The target is an Orn/DAP/Arg decarboxylase 2 N-terminal domain-containing protein from Mycobacteriaceae.

Target sequence: MIGCRDACAPAEVSFPAGVLRDALVARWVREHSWAVDVRTVAELHSAISVGIHPVRMTVHADQLGSGGIRRASAAGVGGLVLSRREQIATLRASRTHHVLLRMTDATMRVSHNAVDAVIGCRSTVLVGLLCEVGTAGGCSAAVGDTLAEMARIRRRHNVVLTRLLVGLGDALPDAAGSSVVRRDLAEEIGESVDDACAALRFPRPAVVMAA

Starting minibinder sequence: DVIEEARERLDRIAEVRPEEAAELAIIVDANARKLERGDPDRVLAIVSFGLGPALDWYEDEIARARR

Structure prediction before any mutation:
């Protein structure tokens, strides 16, 4: 009854903002409305300068400082990845921010204080979590722990998170053209998400792979 | 009425996925109570970015099973 889509459900890829330094790549990304992950203030400036629409940007707060977070908030970026409650302080109260929280390595959980702060803040909506996967193979534990954390947040706060951001770091090959390797990794992540959602009776989140 | 619509959708989902629908029904009830306390913009945001997509997923899955 369940079709192939569920077993190999498609995942969106979000490009690192560093690729935008190449003008041809920047035009291509802009023209196709591809998602972009921004990790530094310089990358935020570059993405804005080349005309990437802010709603296609996911901005990671940890390397930005308060000024960079304020700038991302003012630009109206499509998602903010936070790890600590203090990062909320510079967000503009007049704007609704879509927030993802980063899983911590030590506990395979998110900060309870950050969850409380985001859910309690009128200018933020908690929409998802970020898990980082290390080397290829073995992503099922990270995904499983992350979906388990989403289920705990559902029970504790009555909020269903619907976005899963998967940080691929070293899991992506150096060569950008290896579509077979990317498909295999995407399939492994998708299967891990399906397995966790079935086990937890959790609706499948939209998956974005951040390079 | 977003709460009434969500309940109707859950009743249909429950015919195929009763345990999953029960999990979401708890969330619908919690948001109904928030709406009664006069915070409709906050409830709408939560529904739009959490509950709605979750309902969409189960409805899409059921529709695919029926072709």
């Amino acid at each position: 009854m369940i079709g192939c889509r569920d077993a190999c459900a498609p995942a969106e890829v979000s490009f690192p903002a560093g690729v935008l330094r190449d003008a041809l790549v920047a035009r291509w990304v802009r023209e196709h409305s591809w998602a972009v992950d921004v990790r530094t203030v310089a990358e935020l400036h570059s993405a804005i300068s080349v005309g990437i629409h802010p709603v296609r940007m996911t901005v990671h707060a940890d390397q930005l400082g308060s000024g960079g977070i304020r700038r991302a908030s003012a630009a109206g970026v499509g998602g903010l990845v936070l790890s600590r409650r203090e990062q909320i302080a510079t967000l503009r109260a007049s704007r609704t921010h879509h927030v993802l929280l980063r899983m911590t390595d030590a506990t395979m959980r998110v900060s309870h204080n950050a969850v409380d702060a985001v859910i309690g803040c009128r200018s933020t909506v908690l929409v998802g979590l970020l898990c980082e996967v290390g080397t290829a193979g073995g992503c099922s534990a990270a995904v499983g722990d992350t979906l388990a954390e989403m289920a705990r947040i559902r029970r504790r706060h009555n909020v269903v998170l619907t976005r899963l951001l998967v940080g691929l770091g070293d899991a992506l090959p150096d060569a950008a053209g290896s579509s077979v390797v990317r498909r295999d990794l995407a399939e492994e992540i998708g299967e891990s998400v399906d397995d966790a959602c079935a086990a937890l009776r959790f609706p499948r989140p939209a998956v974005v792979m951040a390079a | 009425d977003v709460i009434e619509e969500a309940r109707e959708r859950l009743d249909r989902i429950a015919e195929v996925r009763p345990e999953e629908a029960a999990e979401l029904a708890i969330i619908v009830d919690a948001n109904a109570r928030k709406l009664e306390r006069g915070d409709p913009d906050r409830v709408l945001a939560i529904v739009s970015f959490g509950l709605g997509p979750a309902l969409d997923w189960y409805e899409d899955e059921i529709a695919r099973a029926r072709r």

Nothing here is measured; structures and outcomes alike are computed predictions.

Q: Do the substitutions F49E and L55I make this binder stickier to the target?

A: Yes, it is predicted to be stickier, and this mutant becomes the baseline. In the binder's third helix, F49 rests against target H98 and V127, its backbone hydrogen-bonded to T162. E49 keeps these contacts, reaches target V125, and adds a hydrogen bond to H98 and a salt bridge with R163. Binder I27 loses contact with target V160. The new polar pairings plausibly explain the gain, though L55I may contribute without steadily touching the target.

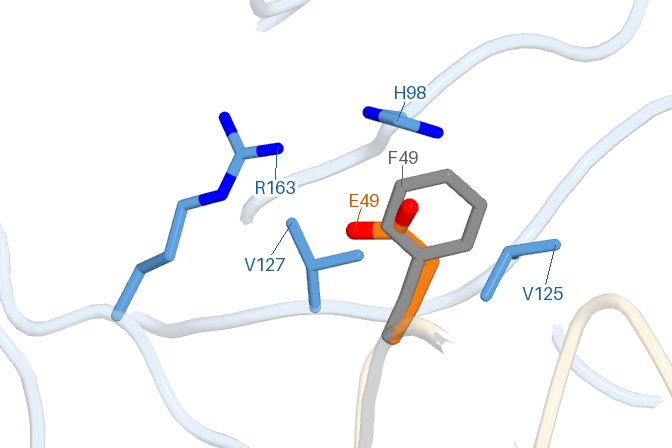
F49E, with the old side chain gray, the new one orange, and target H98, V125, V127 and R163 blue. Throughout, dashed lines are the polar contacts of just the one model drawn; only those that persist from model to model count as bonds in the text.

Q: What would you expect E19P to do to binding strength, if anything?

A: It is expected to weaken it greatly, so the baseline stays. E19, in the binder's second helix, forms a salt bridge with target R201, and the mutant has no reliable placement. Proline removes the charge and lacks a backbone NH, so it may also disturb the helix.

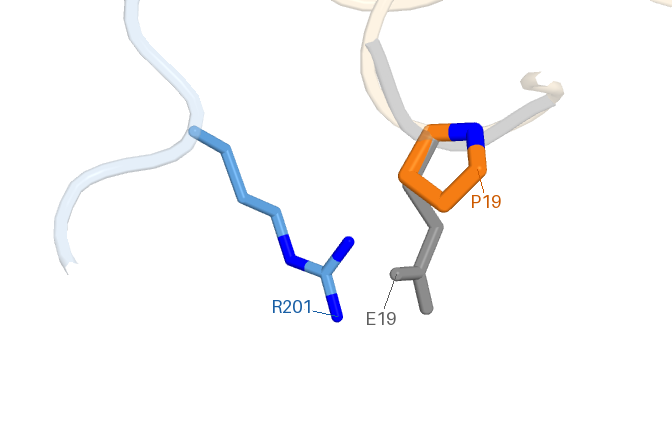
E19P overlaid on the baseline pose, with target R201.

Q: Claim: the E23W, I27S, E49K mutant is a better predicted binder than the baseline. Agree or disagree?

A: Disagree; it is predicted to bind far worse, with no convincing docking. Binder E23 grazes target R154, I27 lies against R154 and N158, and E49 pairs with R163. Lysine would face a like charge, while serine offers less packing surface than isoleucine. No single substitution can be blamed.

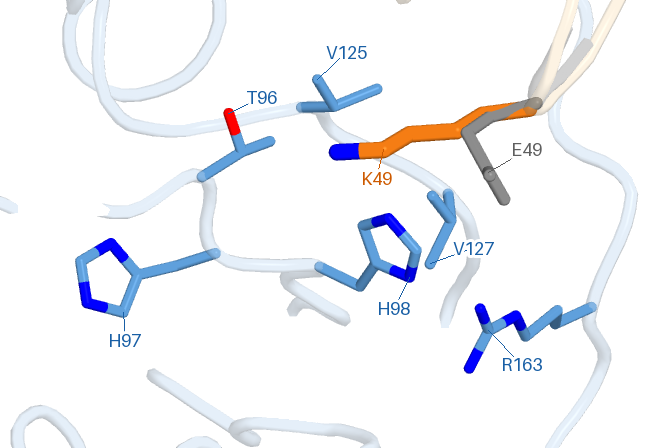
E49K overlaid on the baseline pose, with target H98, V127 and R163.

Q: Would the E20R, G50N mutant be a stronger or weaker candidate for binding?

A: Much weaker, the prediction suggests, and its position is uncertain. Binder E20 forms a salt bridge with target R201, which arginine would be expected to repel. Binder G50 just brushes target V160 and T162, where there may be little room for a side chain.

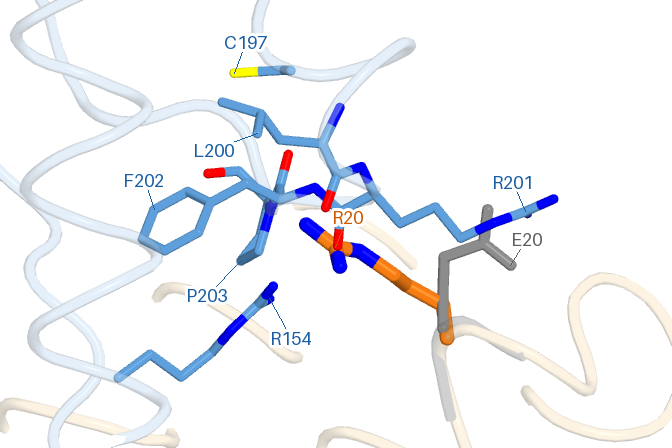
E20R overlaid on the baseline pose, with target R154, R201 and P203.

Q: Do E19Q, E20R and A54G make the binder stickier?

A: No, it is modelled as far less sticky, without a settled pose. Both binder acids that pair with target R201 disappear, one neutralized and one reversed in charge. A54G also removes the methyl group resting on target P203 and may loosen the third helix.

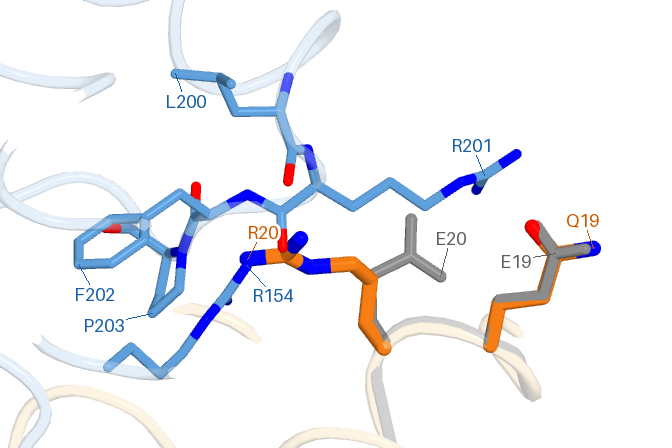
E19Q and E20R overlaid on the baseline pose, with target R201 and P203.

Q: What effect on binding would you expect from N31G with E49D?

A: A large predicted weakening, with no dependable placement. Binder N31 only skims target N158, but glycine could destabilize the second helix. D49 keeps the charge of E49 yet is one carbon shorter, perhaps too short to reach target H98 and R163.

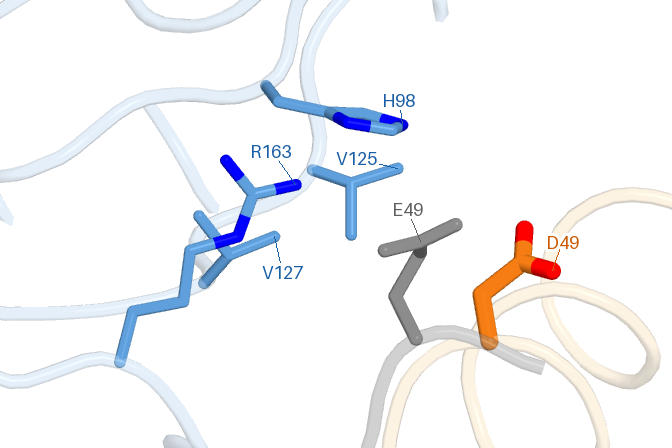
E49D overlaid on the baseline pose, with target H98 and R163.

Q: Claim: E19Y with E49W improves predicted binding. Agree or disagree?

A: Disagree; computed binding is far worse, and the docking is unclear. Binder E19 and E49 form salt bridges with target R201 and R163, respectively. Aromatic rings can stack against arginine, but here they apparently cannot stand in for the acids.

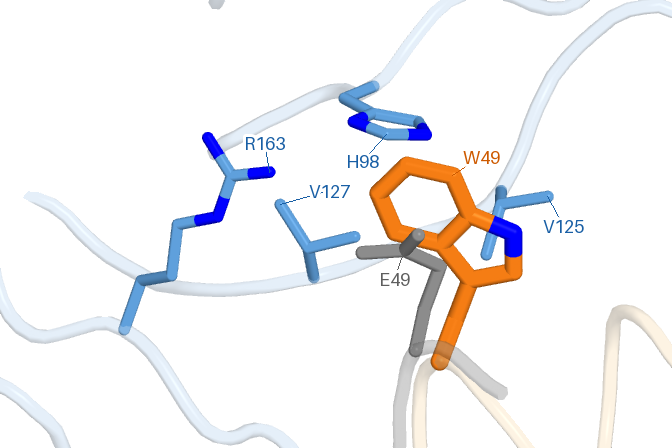
E49W overlaid on the baseline pose, with target H98, V127 and R163.

Q: Would S48L, E49F and W57K give a stronger or weaker candidate?

A: A much weaker one by prediction, with no trustworthy pose. Binder S48 has no steady target contact, while E49F gives up the salt bridge to target R163. W57K replaces a broad ring lying on target P203 and R204 with a positive charge. The starting design docks with F49, so that reversal alone seems an incomplete explanation.

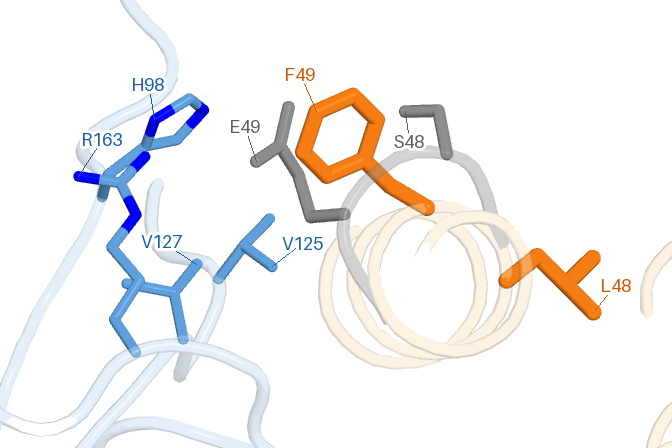
E49F and S48L overlaid on the baseline pose, with target H98 and R163.

Q: Do E20Y, D39E and R42T make the binder stickier?

A: No, it is predicted to be far less sticky and cannot be placed reliably. Binder E20 pairs with target R201, and D39, in a binder loop, with target R122. Binder R42 hydrogen-bonds to the target backbone at I119, C121 and T124. D39E preserves charge, but tyrosine does not, and threonine probably cannot span that stretch of backbone.

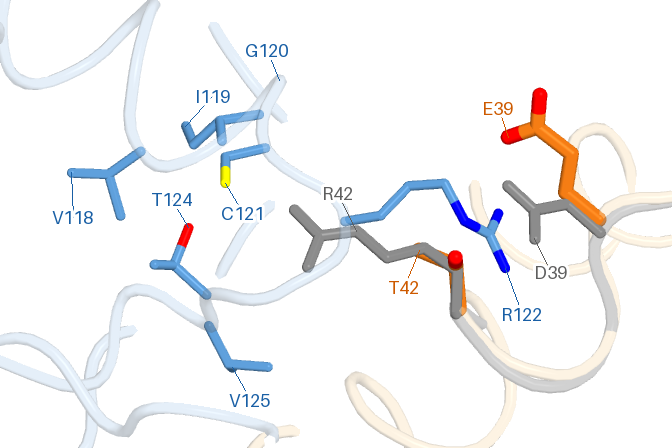
R42T and D39E overlaid on the baseline pose, with target I119, C121, R122 and T124.

Q: What would you expect E49F with P53V to do to binding?

A: They are predicted to weaken it, and the binder shifts to a different pose. Position 49 leaves the target's H98 and R163 patch for a mostly nonpolar one including V13, L168 and L172. Position 53 moves from target T162 to V13. The hydrophobic pair may favor this other surface, but the baseline is kept.

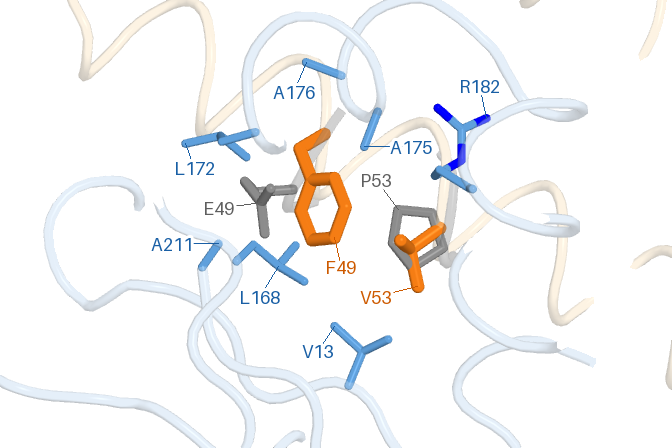
E49F and P53V, with the old binder overlaid on the new pose beside target V13, L168 and L172.

Q: Claim: the P53F mutant is a better predicted binder than the baseline. Agree or disagree?

A: Disagree; it is modelled to bind worse, with an uncertain placement. Binder P53 sits against target T162. Although proline is usually unwelcome within a helix, its compact ring may fit here where a phenyl group is too bulky.

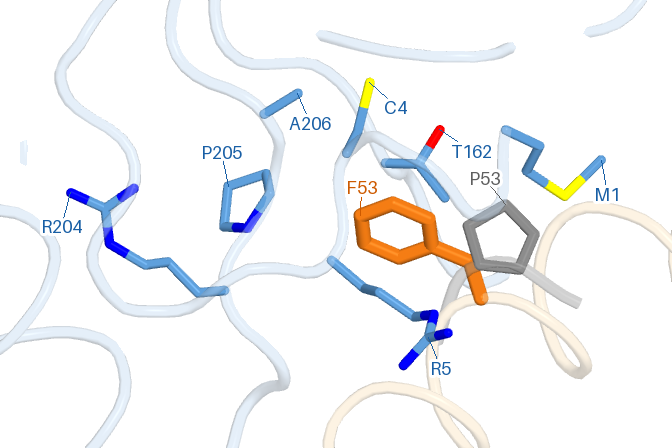
P53F, with target T162, R204 and P205.

Q: Would E19A, L24F and R42H make a stronger or weaker candidate?

A: Far weaker, according to the prediction, which finds no clear docking. E19A removes a salt bridge to target R201, and L24F enlarges a residue that only grazes target V160. Histidine is shorter than arginine and mostly neutral, so it probably cannot maintain binder R42's bonds to the target backbone.

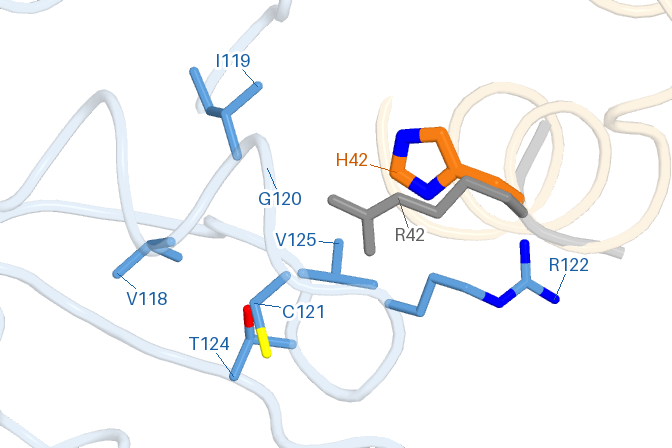
R42H overlaid on the baseline pose, with target I119, C121 and T124.

Q: Does I26R make the binder stickier?

A: Yes, it is predicted to be far stickier, and I26R joins the baseline. In the binder's second helix, I26 hardly reaches target N158, whereas R26 hydrogen-bonds to it. Binder E23 also gains a salt bridge with target R154. A long hydrogen-bond donor seems to suit this polar spot better than a branched hydrocarbon, and it may help orient E23, one helical turn away.

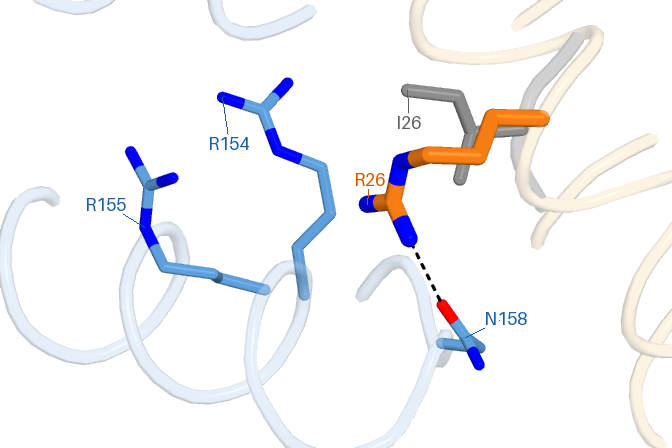
I26R, with target R154, R155 and N158.

Q: How would you expect E49D, G50Y and W57V to affect binding?

A: They are expected to weaken it sharply, leaving no credible pose. The binder acid paired with target R163 is shortened, a large ring replaces the glycine near target V160 and T162, and valine replaces the tryptophan covering target P203 and R204. Lost reach, crowding and reduced packing could all contribute.

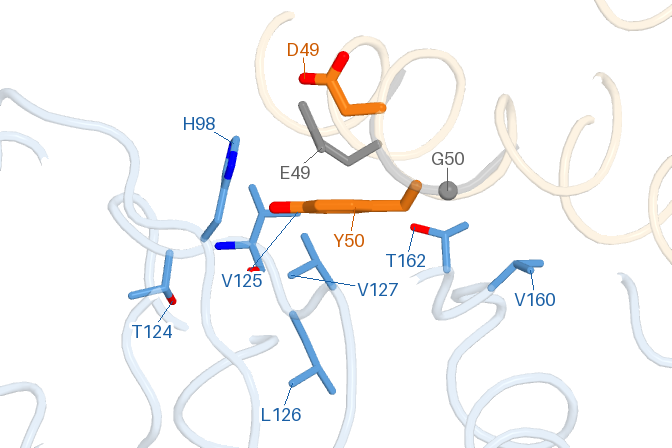
E49D and G50Y overlaid on the baseline pose, with target H98, V160 and T162.

Q: Claim: V28L, A30V and V47I together improve predicted binding. Agree or disagree?

A: Agree, the mutant is predicted to bind better, and all three substitutions enter the baseline. Binder position 30 rests on target N158 before and after, with valine offering more surface. Positions 28 and 47 make no steady target contact in either form and may adjust the binder's own packing. Binder E19 packs less against target R201 but keeps its salt bridge. The contacts do not clearly explain the gain.

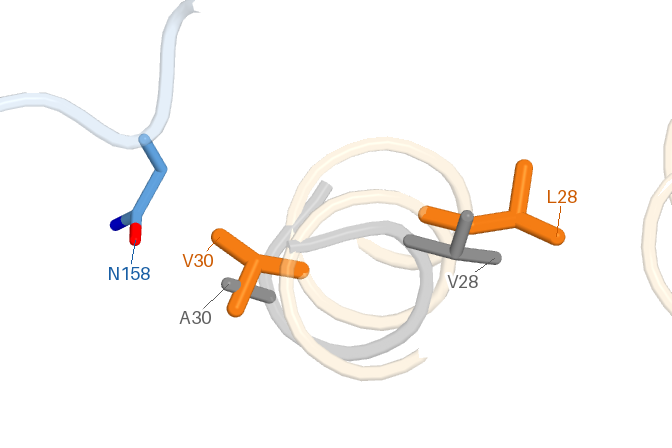
A30V and V28L, with target N158.

Q: Would the E20H, E23A mutant be a stronger or weaker candidate?

A: Much weaker in the model, with no secure placement. Binder E20 and E23 lie against target R201 and R154, respectively, each forming a salt bridge. Neither replacement is negative, which suggests that the second helix depends on matching these arginines with acids.

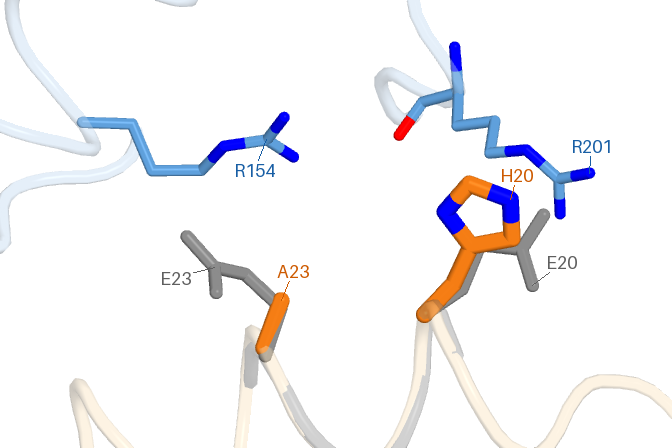
E20H and E23A overlaid on the baseline pose, with target R154 and R201.

Q: Do R26Y, R42S and G50Y make the binder stickier?

A: No, it is computed to be far less sticky, and its docking is unresolved. The binder loses the arginine bonded to target N158 and the one holding the target backbone at I119, C121 and T124. Y50 may also crowd target V160 and T162. These effects cannot be separated, and the baseline stands.

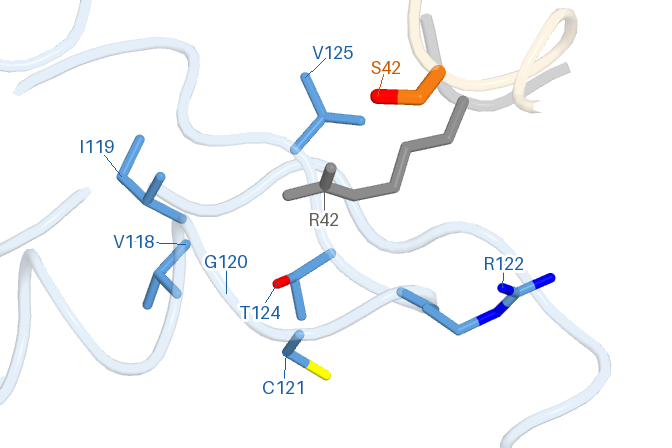
R42S overlaid on the baseline pose, with target I119, C121 and T124.

The best design overall carries I26R, V28L, A30V, V47I, F49E and L55I. It is predicted to bind far better than the start, with a confidently modelled interface.

Final sequence: DVIEEARERLDRIAEVRPEEAAELARILDVNARKLERGDPDRVLAIISEGLGPAIDWYEDEIARARR

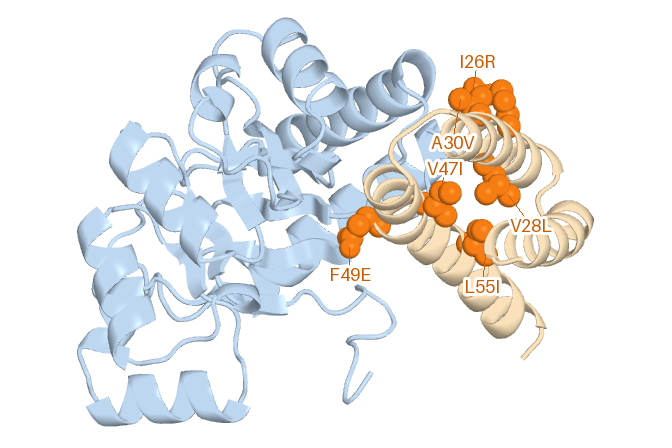
The whole final complex, with the target pale blue, the binder pale orange and the substituted side chains as orange spheres.

The predictions favor a binder that meets this target's arginines with acids: E19 and E20 for target R201, E23 for R154, D39 for R122 and E49 for R163. They favor arginine where it can donate hydrogen bonds, with binder R26 reaching target N158 and R42 holding the backbone at I119, C121 and T124.

Close packing completes the modelled interface. Binder I27 and V30 rest on target N158, whose backbone bonds to binder N31. In the third helix, I46 meets target V125, compact P53 meets T162, and A54, W57 and Y58 gather around target P203.

The predictions disfavor proline at binder position 19 and phenylalanine at 53. On the less direct evidence of combined substitutions, they also argue against removing the interface acids, shortening E49 or R42, enlarging G50, or giving up the ring of W57.